User: The target is an endonuclease domain-containing protein from a Myxococcales bacterium.

Target sequence: MTDNGSVSARNQLARHHLLLQRAAQHRANPTPAERQLWWLLRAKQQGAWFRRQHVVGEFIVDFVALTPRLVVEVDGSAHRTRATADARRDRWLARQGYRVLRVSNAEVLSSPQDVAALVRQALAP

Starting nanobody, numbered sequentially along its chain: QVQLVESGGALVQPGGSLRLSCAASGFRASEYPTRWYRQAPGKEREWVAGMSKDPDSTSYEDSVKGRFTISRDDARNTVYLQMNSLKPEDTAVYYCNVFIYTLYWGQGTQVTVSS

Predicted starting complex, target first:
Amino acid sequence: MTDNGSVSARNQLARHHLLLQRAAQHRANPTPAERQLWWLLRAKQQGAWFRRQHVVGEFIVDFVALTPRLVVEVDGSAHRTRATADARRDRWLARQGYRVLRVSNAEVLSSPQDVAALVRQALAP
Amino acid sequence: QVQLVESGGALVQPGGSLRLSCAASGFRASEYPTRWYRQAPGKEREWVAGMSKDPDSTSYEDSVKGRFTISRDDARNTVYLQMNSLKPEDTAVYYCNVFIYTLYWGQGTQVTVSS
């Protein structure tokens, strides 16, 4: 019982809904590093509006500024499972015009102002 | 072309010292923050040290504080990691990186601390 197009569309919608649900869970339960980085990014503090735990394609990204197309990822994020922040995800995001800046948990927690400076520099033309 | 080339990795005994170099080309190291990472076998890559454009503004992961020092020679366009009091748990491939248009990584240099 398959209309191939209809079944495929329902499967994609179901996967998208699961991603949205998972993103909401991550927003509700940030890691300490995610909380610290959001505090630095929120309210256009670094020069762009960021969203957190945002669905882009089939991925949930930790932070994204949609207009300049900058993704900022915290390595060791709770939403990173076995996929990790590997080359497949980065290549897909790059094909969509996003640049991906990665920072570690330790970097964010130990040197938050240095991370803020990295983000400001990444946003500069 | 932006490139980073690490060198200086070696086999050393516990308590020994090494100085790693990250030679930069295609950009001025003084214009961008630079960072050192390491990856031990079977582990995730982890941040070790960072330096802002101001070479006096440096930061370190807790397990290396007081033992490792990041520095820069602007004339040679090279970033260094001085590693003292080396321990077996410092065994890893060490990478430097910079973010310009994207993250650029060197190919890494192996440090092995073993008796």

All structures and binding outcomes here are computed predictions, not measurements.

With glycine in place of the binder's Tyr101 and glutamine in place of Leu103, would it be expected to hold the target more firmly?

Expert: Yes, the predicted hold is firmer. In CDR3, Leu103 rests against target Arg102, whereas glutamine hydrogen-bonds to that residue's backbone. Position 101 only grazes target Arg99 either way, and binder Phe99 gains contact with target Val100. Neither substitution can be credited alone, and both carry forward.

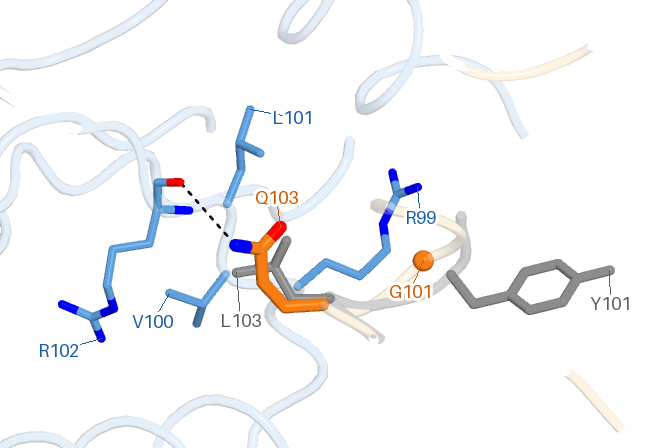
Glutamine replaces Leu103 and glycine replaces Tyr101 near target Arg99 to Arg102, with old side chains gray, new ones orange and target residues blue. Dashes in these pictures mark polar contacts in a single prediction; the description keeps to bonds found in a majority of the models.

User: Do glutamine in place of Arg35 and threonine in place of Ser59 raise predicted affinity?

Expert: No, it falls sharply. Arg35 forms a salt bridge with target Glu107, bonds to the Arg102 backbone and lies against Leu118, while Ser59 hydrogen-bonds to target Ser111 and Asp114. The variant cannot be placed reliably on the target, so losing these interactions is only a plausible explanation.

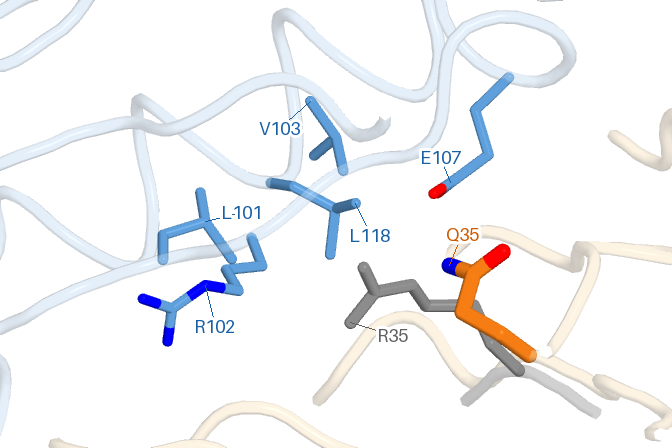
Glutamine replaces Arg35 near target Arg102, Glu107 and Leu118.

User: Does phenylalanine in place of Pro33 help or hurt modelled binding?

Expert: It helps, and is kept. This CDR1 proline touches target Leu118 and Gln121, while the larger ring lies along Asp114, Ala117 and Leu118. Covering more of that helix probably outweighs the loss of a backbone hydrogen bond between binder Glu31 and target Gln121.

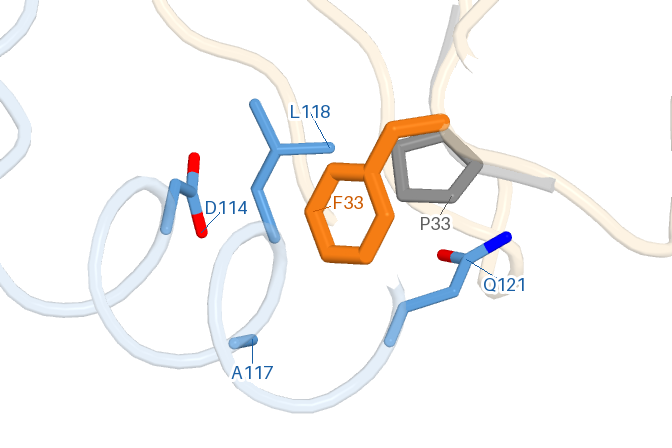
Phenylalanine replaces Pro33 beside target Asp114, Ala117, Leu118 and Gln121.

User: Does glutamate in place of Ser59 tighten or loosen the computed complex?

Expert: It loosens it greatly. Serine hydrogen-bonds to target Ser111 and Asp114, but no dependable arrangement emerges with glutamate. A longer, negative side chain may fit poorly beside the target's aspartate.

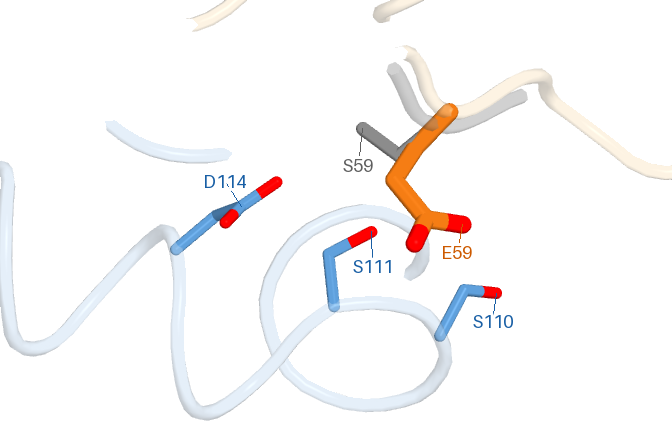
Glutamate replaces Ser59 near target Ser110, Ser111 and Asp114.

User: Would lysine in place of Pro55 and serine in place of Asp56 give a firmer predicted grip?

Expert: Yes, and both join the best design so far. Neither CDR2 position makes lasting contact with the target, before or after. Elsewhere, binder Ser57 gains a hydrogen bond to target Asp114, and binder Arg35 settles against target Glu107. The benefit may be indirect, through loop shape or reduced negative charge, and cannot be assigned to either substitution.

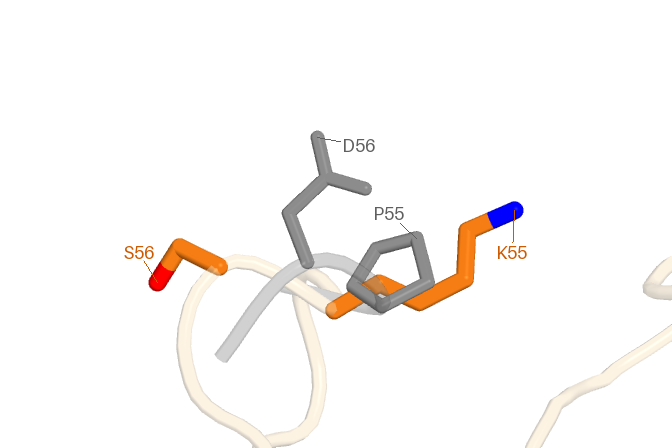
Lysine replaces Pro55 and serine replaces Asp56, with no target residue close enough to show.

User: Is an affinity gain predicted for tyrosine in place of both Phe33 and Gln103?

Expert: No, predicted affinity drops. Tyr33 keeps phenylalanine's contacts with target Asp114 and Leu118 and adds a hydrogen bond to Glu107, but lacks the backbone bond Phe33 now makes with target Gln121. Tyr103 bonds to the backbone of target Arg102, a residue Gln103 only brushes at this stage. Binder Arg35, however, loses its close fit against target Glu107 and Leu118. That disturbance may outweigh the new bonds, though either tyrosine could be responsible.

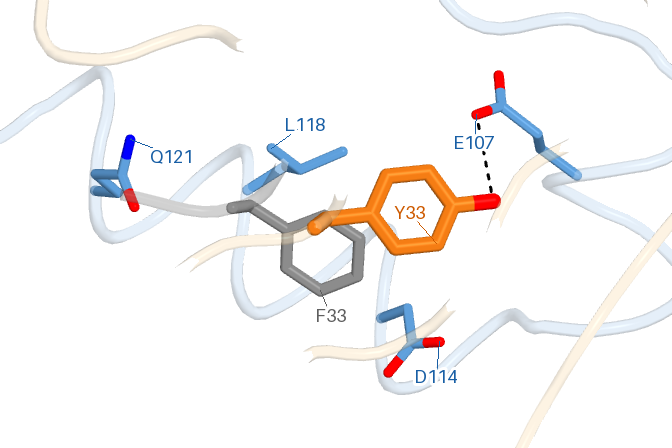
Tyrosine replaces Phe33 among target Glu107, Asp114, Leu118 and Gln121.

User: Say whether leucine in place of Ser59 hurts or helps predicted binding.

Expert: It hurts badly. The hydrogen bond to target Asp114 disappears, and leucine lies against Glu107 instead. Binder Trp47 gains contacts with target Ser104 and Glu107, while Phe33 loses its bond to target Gln121 and Arg35 parts from target Leu118. This suggests that the bulkier, nonpolar side chain shifts the binder's seating.

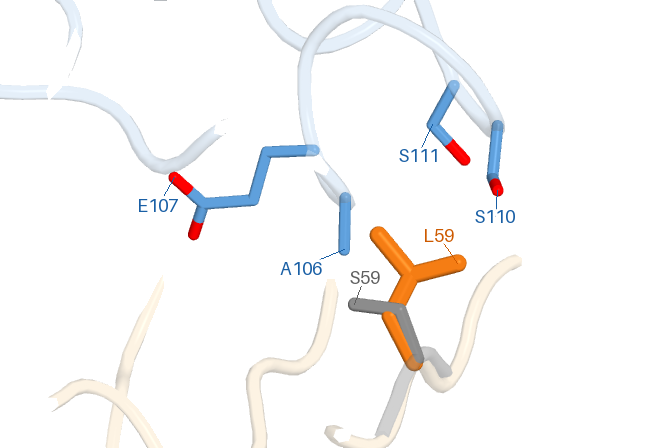
Leucine replaces Ser59 near target Ala106, Glu107, Ser110 and Ser111, with the old binder overlaid on the new pose.

User: Is the modelled complex tighter or looser with aspartate in place of Ser57?

Expert: Looser. Serine hydrogen-bonds to target Asp114, whereas aspartate brings a second negative charge close to it, probably trading attraction for repulsion.

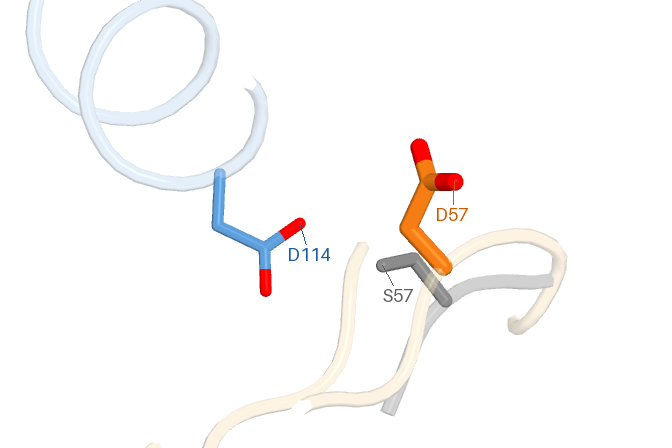
Aspartate replaces Ser57 beside target Asp114.

User: With proline in place of Ser57, would the binder be expected to hold on more firmly?

Expert: No, less firmly. Proline has no hydrogen-bond donor and scarcely reaches target Asp114, so the likely cost is serine's lost bond, perhaps along with a constrained loop.

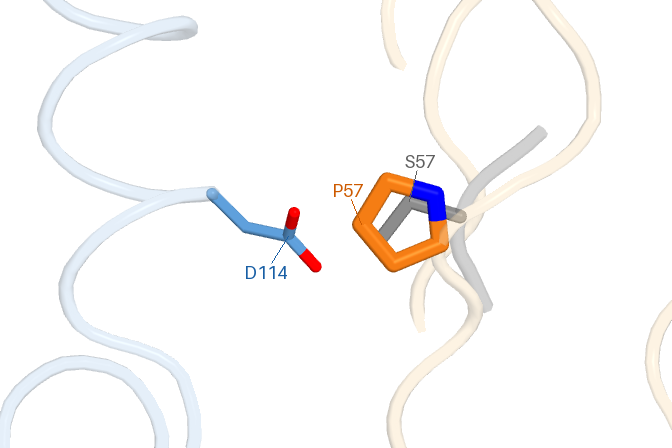
Proline replaces Ser57 beside target Asp114.

User: Is serine in place of Tyr32 predicted to be a gain-of-affinity substitution?

Expert: No, it reduces computed affinity. Tyrosine lies against target Gln121, while serine hydrogen-bonds to it, and binder Phe33 picks up contact with target Ala117. The ring's broad surface seems to be worth more than these additions.

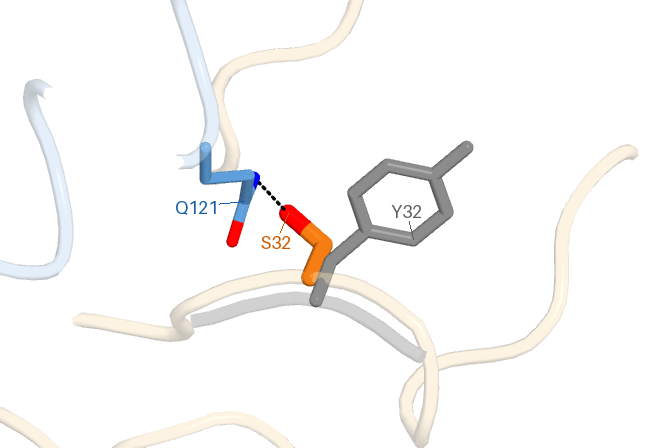
Serine replaces Tyr32 next to target Gln121.

User: Does serine in place of Arg35 help or hurt binding in the prediction?

Expert: It hurts severely, and the binder has no trustworthy placement. Serine is uncharged and probably too short to reproduce arginine's links to target Glu107, Leu118 and the Arg102 backbone. As the only substitution here, it points to Arg35 as an anchor.

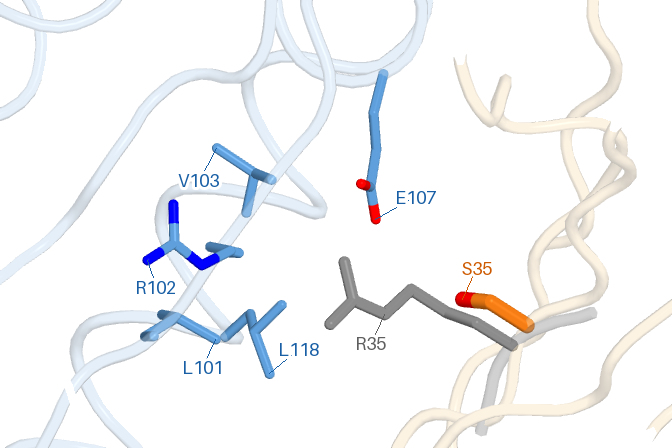
Serine replaces Arg35 near target Arg102, Glu107 and Leu118.

User: Does glutamate in place of Gln103 tighten or loosen the modelled complex?

Expert: Neither; it is about the same, so glutamine stays. Glutamate turns glancing contacts with target Val100, Leu101 and Arg102 into a hydrogen bond to the Arg102 backbone. The contacts do not explain why this brings no benefit.

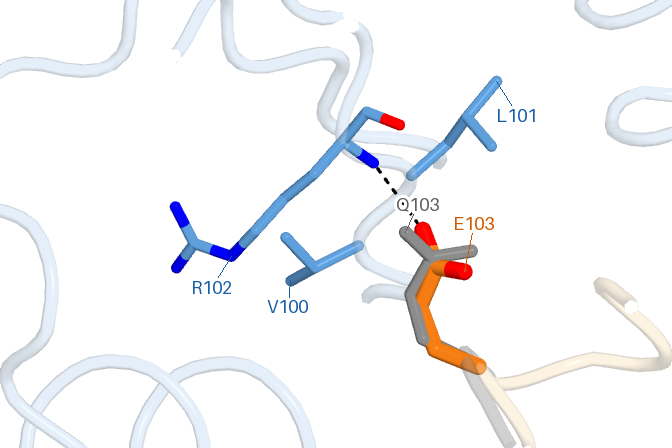
Glutamate replaces Gln103 alongside target Val100, Leu101 and Arg102.

User: Would isoleucine in place of Ser57 make the predicted hold firmer?

Expert: No, much weaker. The hydrogen bond to target Asp114 gives way to a faint touch. Aspartate and proline lose that bond too, and the contacts leave isoleucine's larger penalty unexplained.

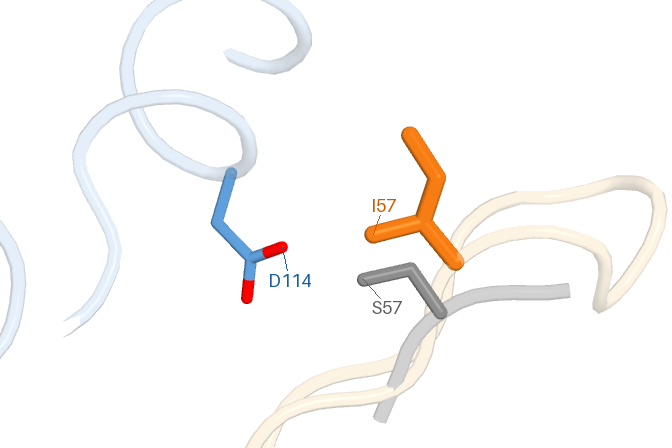
Isoleucine replaces Ser57 beside target Asp114.

User: Do arginine in place of Phe33 and proline in place of Lys53 raise computed affinity?

Expert: Yes, it improves, and both carry forward. Like phenylalanine, arginine lies against target Leu118, but it also forms salt bridges with Glu107 and Asp114. These may more than repay the loss of position 33's backbone bond to target Gln121, Arg35's contact with target Leu118 and Ser59's bond to target Asp114. Position 53 has no persistent contact either way, although proline could contribute through loop shape.

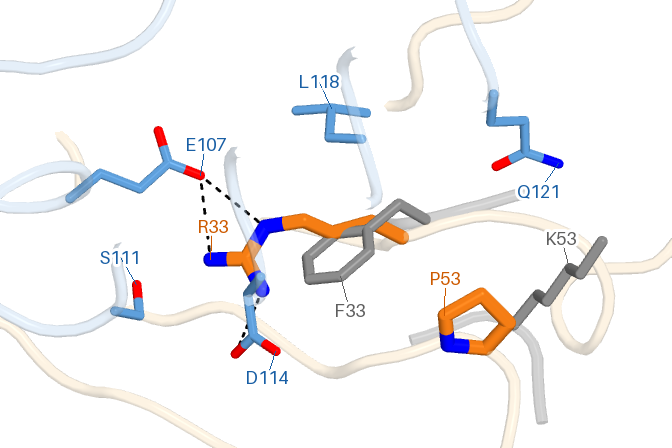
Arginine replaces Phe33 and proline replaces Lys53, shown with target Glu107, Asp114 and Leu118.

User: Does isoleucine in place of Arg33 hurt or help modelled binding?

Expert: It hurts greatly. Isoleucine contacts target Ala117 and Leu118 and makes a backbone bond to Gln121, but both salt bridges vanish, as does binder Glu31's bond to target Gln121. Binder Arg35 and Ser59 regain their contacts with target Leu118 and Asp114 without making up the difference. Since Pro53 remains, this supports a role for arginine itself, probably through its charge.

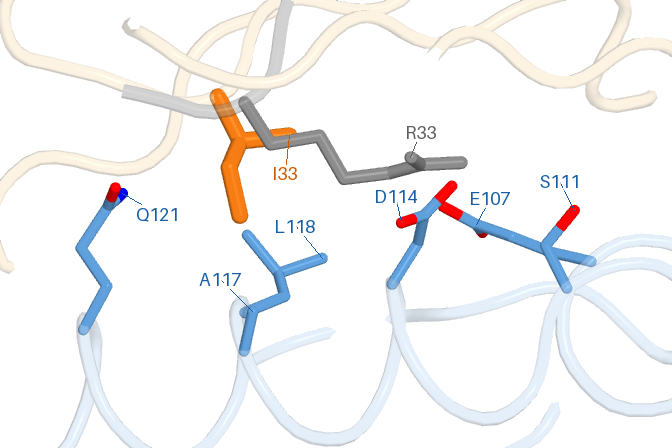
Isoleucine replaces Arg33 among target Glu107, Asp114, Ala117, Leu118 and Gln121.

User: Do lysine in place of Glu31 and isoleucine in place of Ser59 tighten or loosen the computed complex?

Expert: They loosen it relative to the best design so far. Position 31 keeps its backbone bond to target Gln121. Isoleucine touches target Ser111 without serine's hydrogen bond, and binder Trp47 gains contacts with target Ser104 and Glu107. The resemblance to the Leu59 variant casts suspicion on isoleucine, but lysine's effect is not separated.

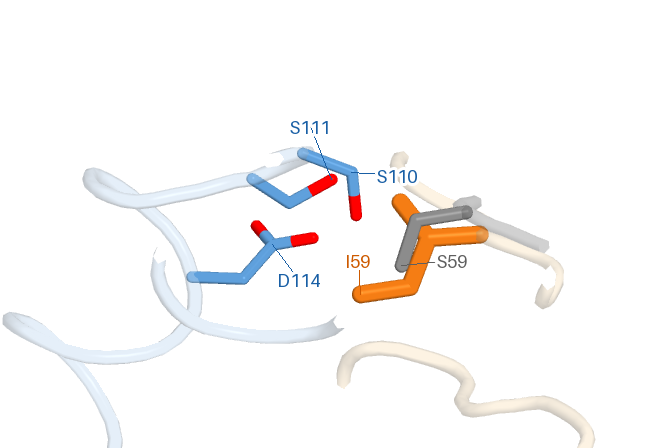
Isoleucine replaces Ser59 near target Ser110, Ser111 and Asp114.

User: Which design comes out best overall, and what does this target want from a binder?

Expert: The best design is: QVQLVESGGALVQPGGSLRLSCAASGFRASEYRTRWYRQAPGKEREWVAGMSPDKSSTSYEDSVKGRFTISRDDARNTVYLQMNSLKPEDTAVYYCNVFIGTQYWGQGTQVTVSS

It differs from the start by Arg33, Pro53, Lys55, Ser56, Gly101 and Gln103. Its predicted binding is far better, and its interface is modelled with confidence.

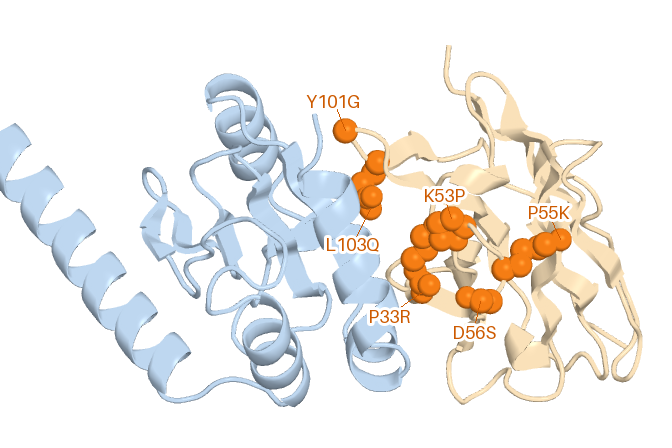
The whole final complex shows the target in pale blue, the binder in pale orange and the side chains that differ from the start as orange spheres.

The predictions favor long, positive side chains facing the target's acidic pair: binder Arg33 bridges target Glu107 and Asp114, while binder Arg35 links target Glu107 and the Arg102 backbone. Beside them, they favor small hydroxyl side chains, with Ser57 bonding to target Asp114 and Ser59 to target Ser111.

Aromatic residues surround this polar core. Tyr32 is preferred over serine against target Gln121, which also bonds to the backbone of binder Glu31. Trp47 covers target Ala106 and Glu107, and Phe99 covers target Val100, Leu101 and Ala122, though no variant tests either ring. At binder position 103, glutamine and glutamate serve about equally beside the target's Arg102 backbone.

The predictions argue against giving up either arginine, shrinking Tyr32 to serine, placing acidic or bulky nonpolar side chains at 57 or 59, or putting proline at 57. They also caution against judging a substitution by one new hydrogen bond, since several variants gain one without any improvement in modelled binding.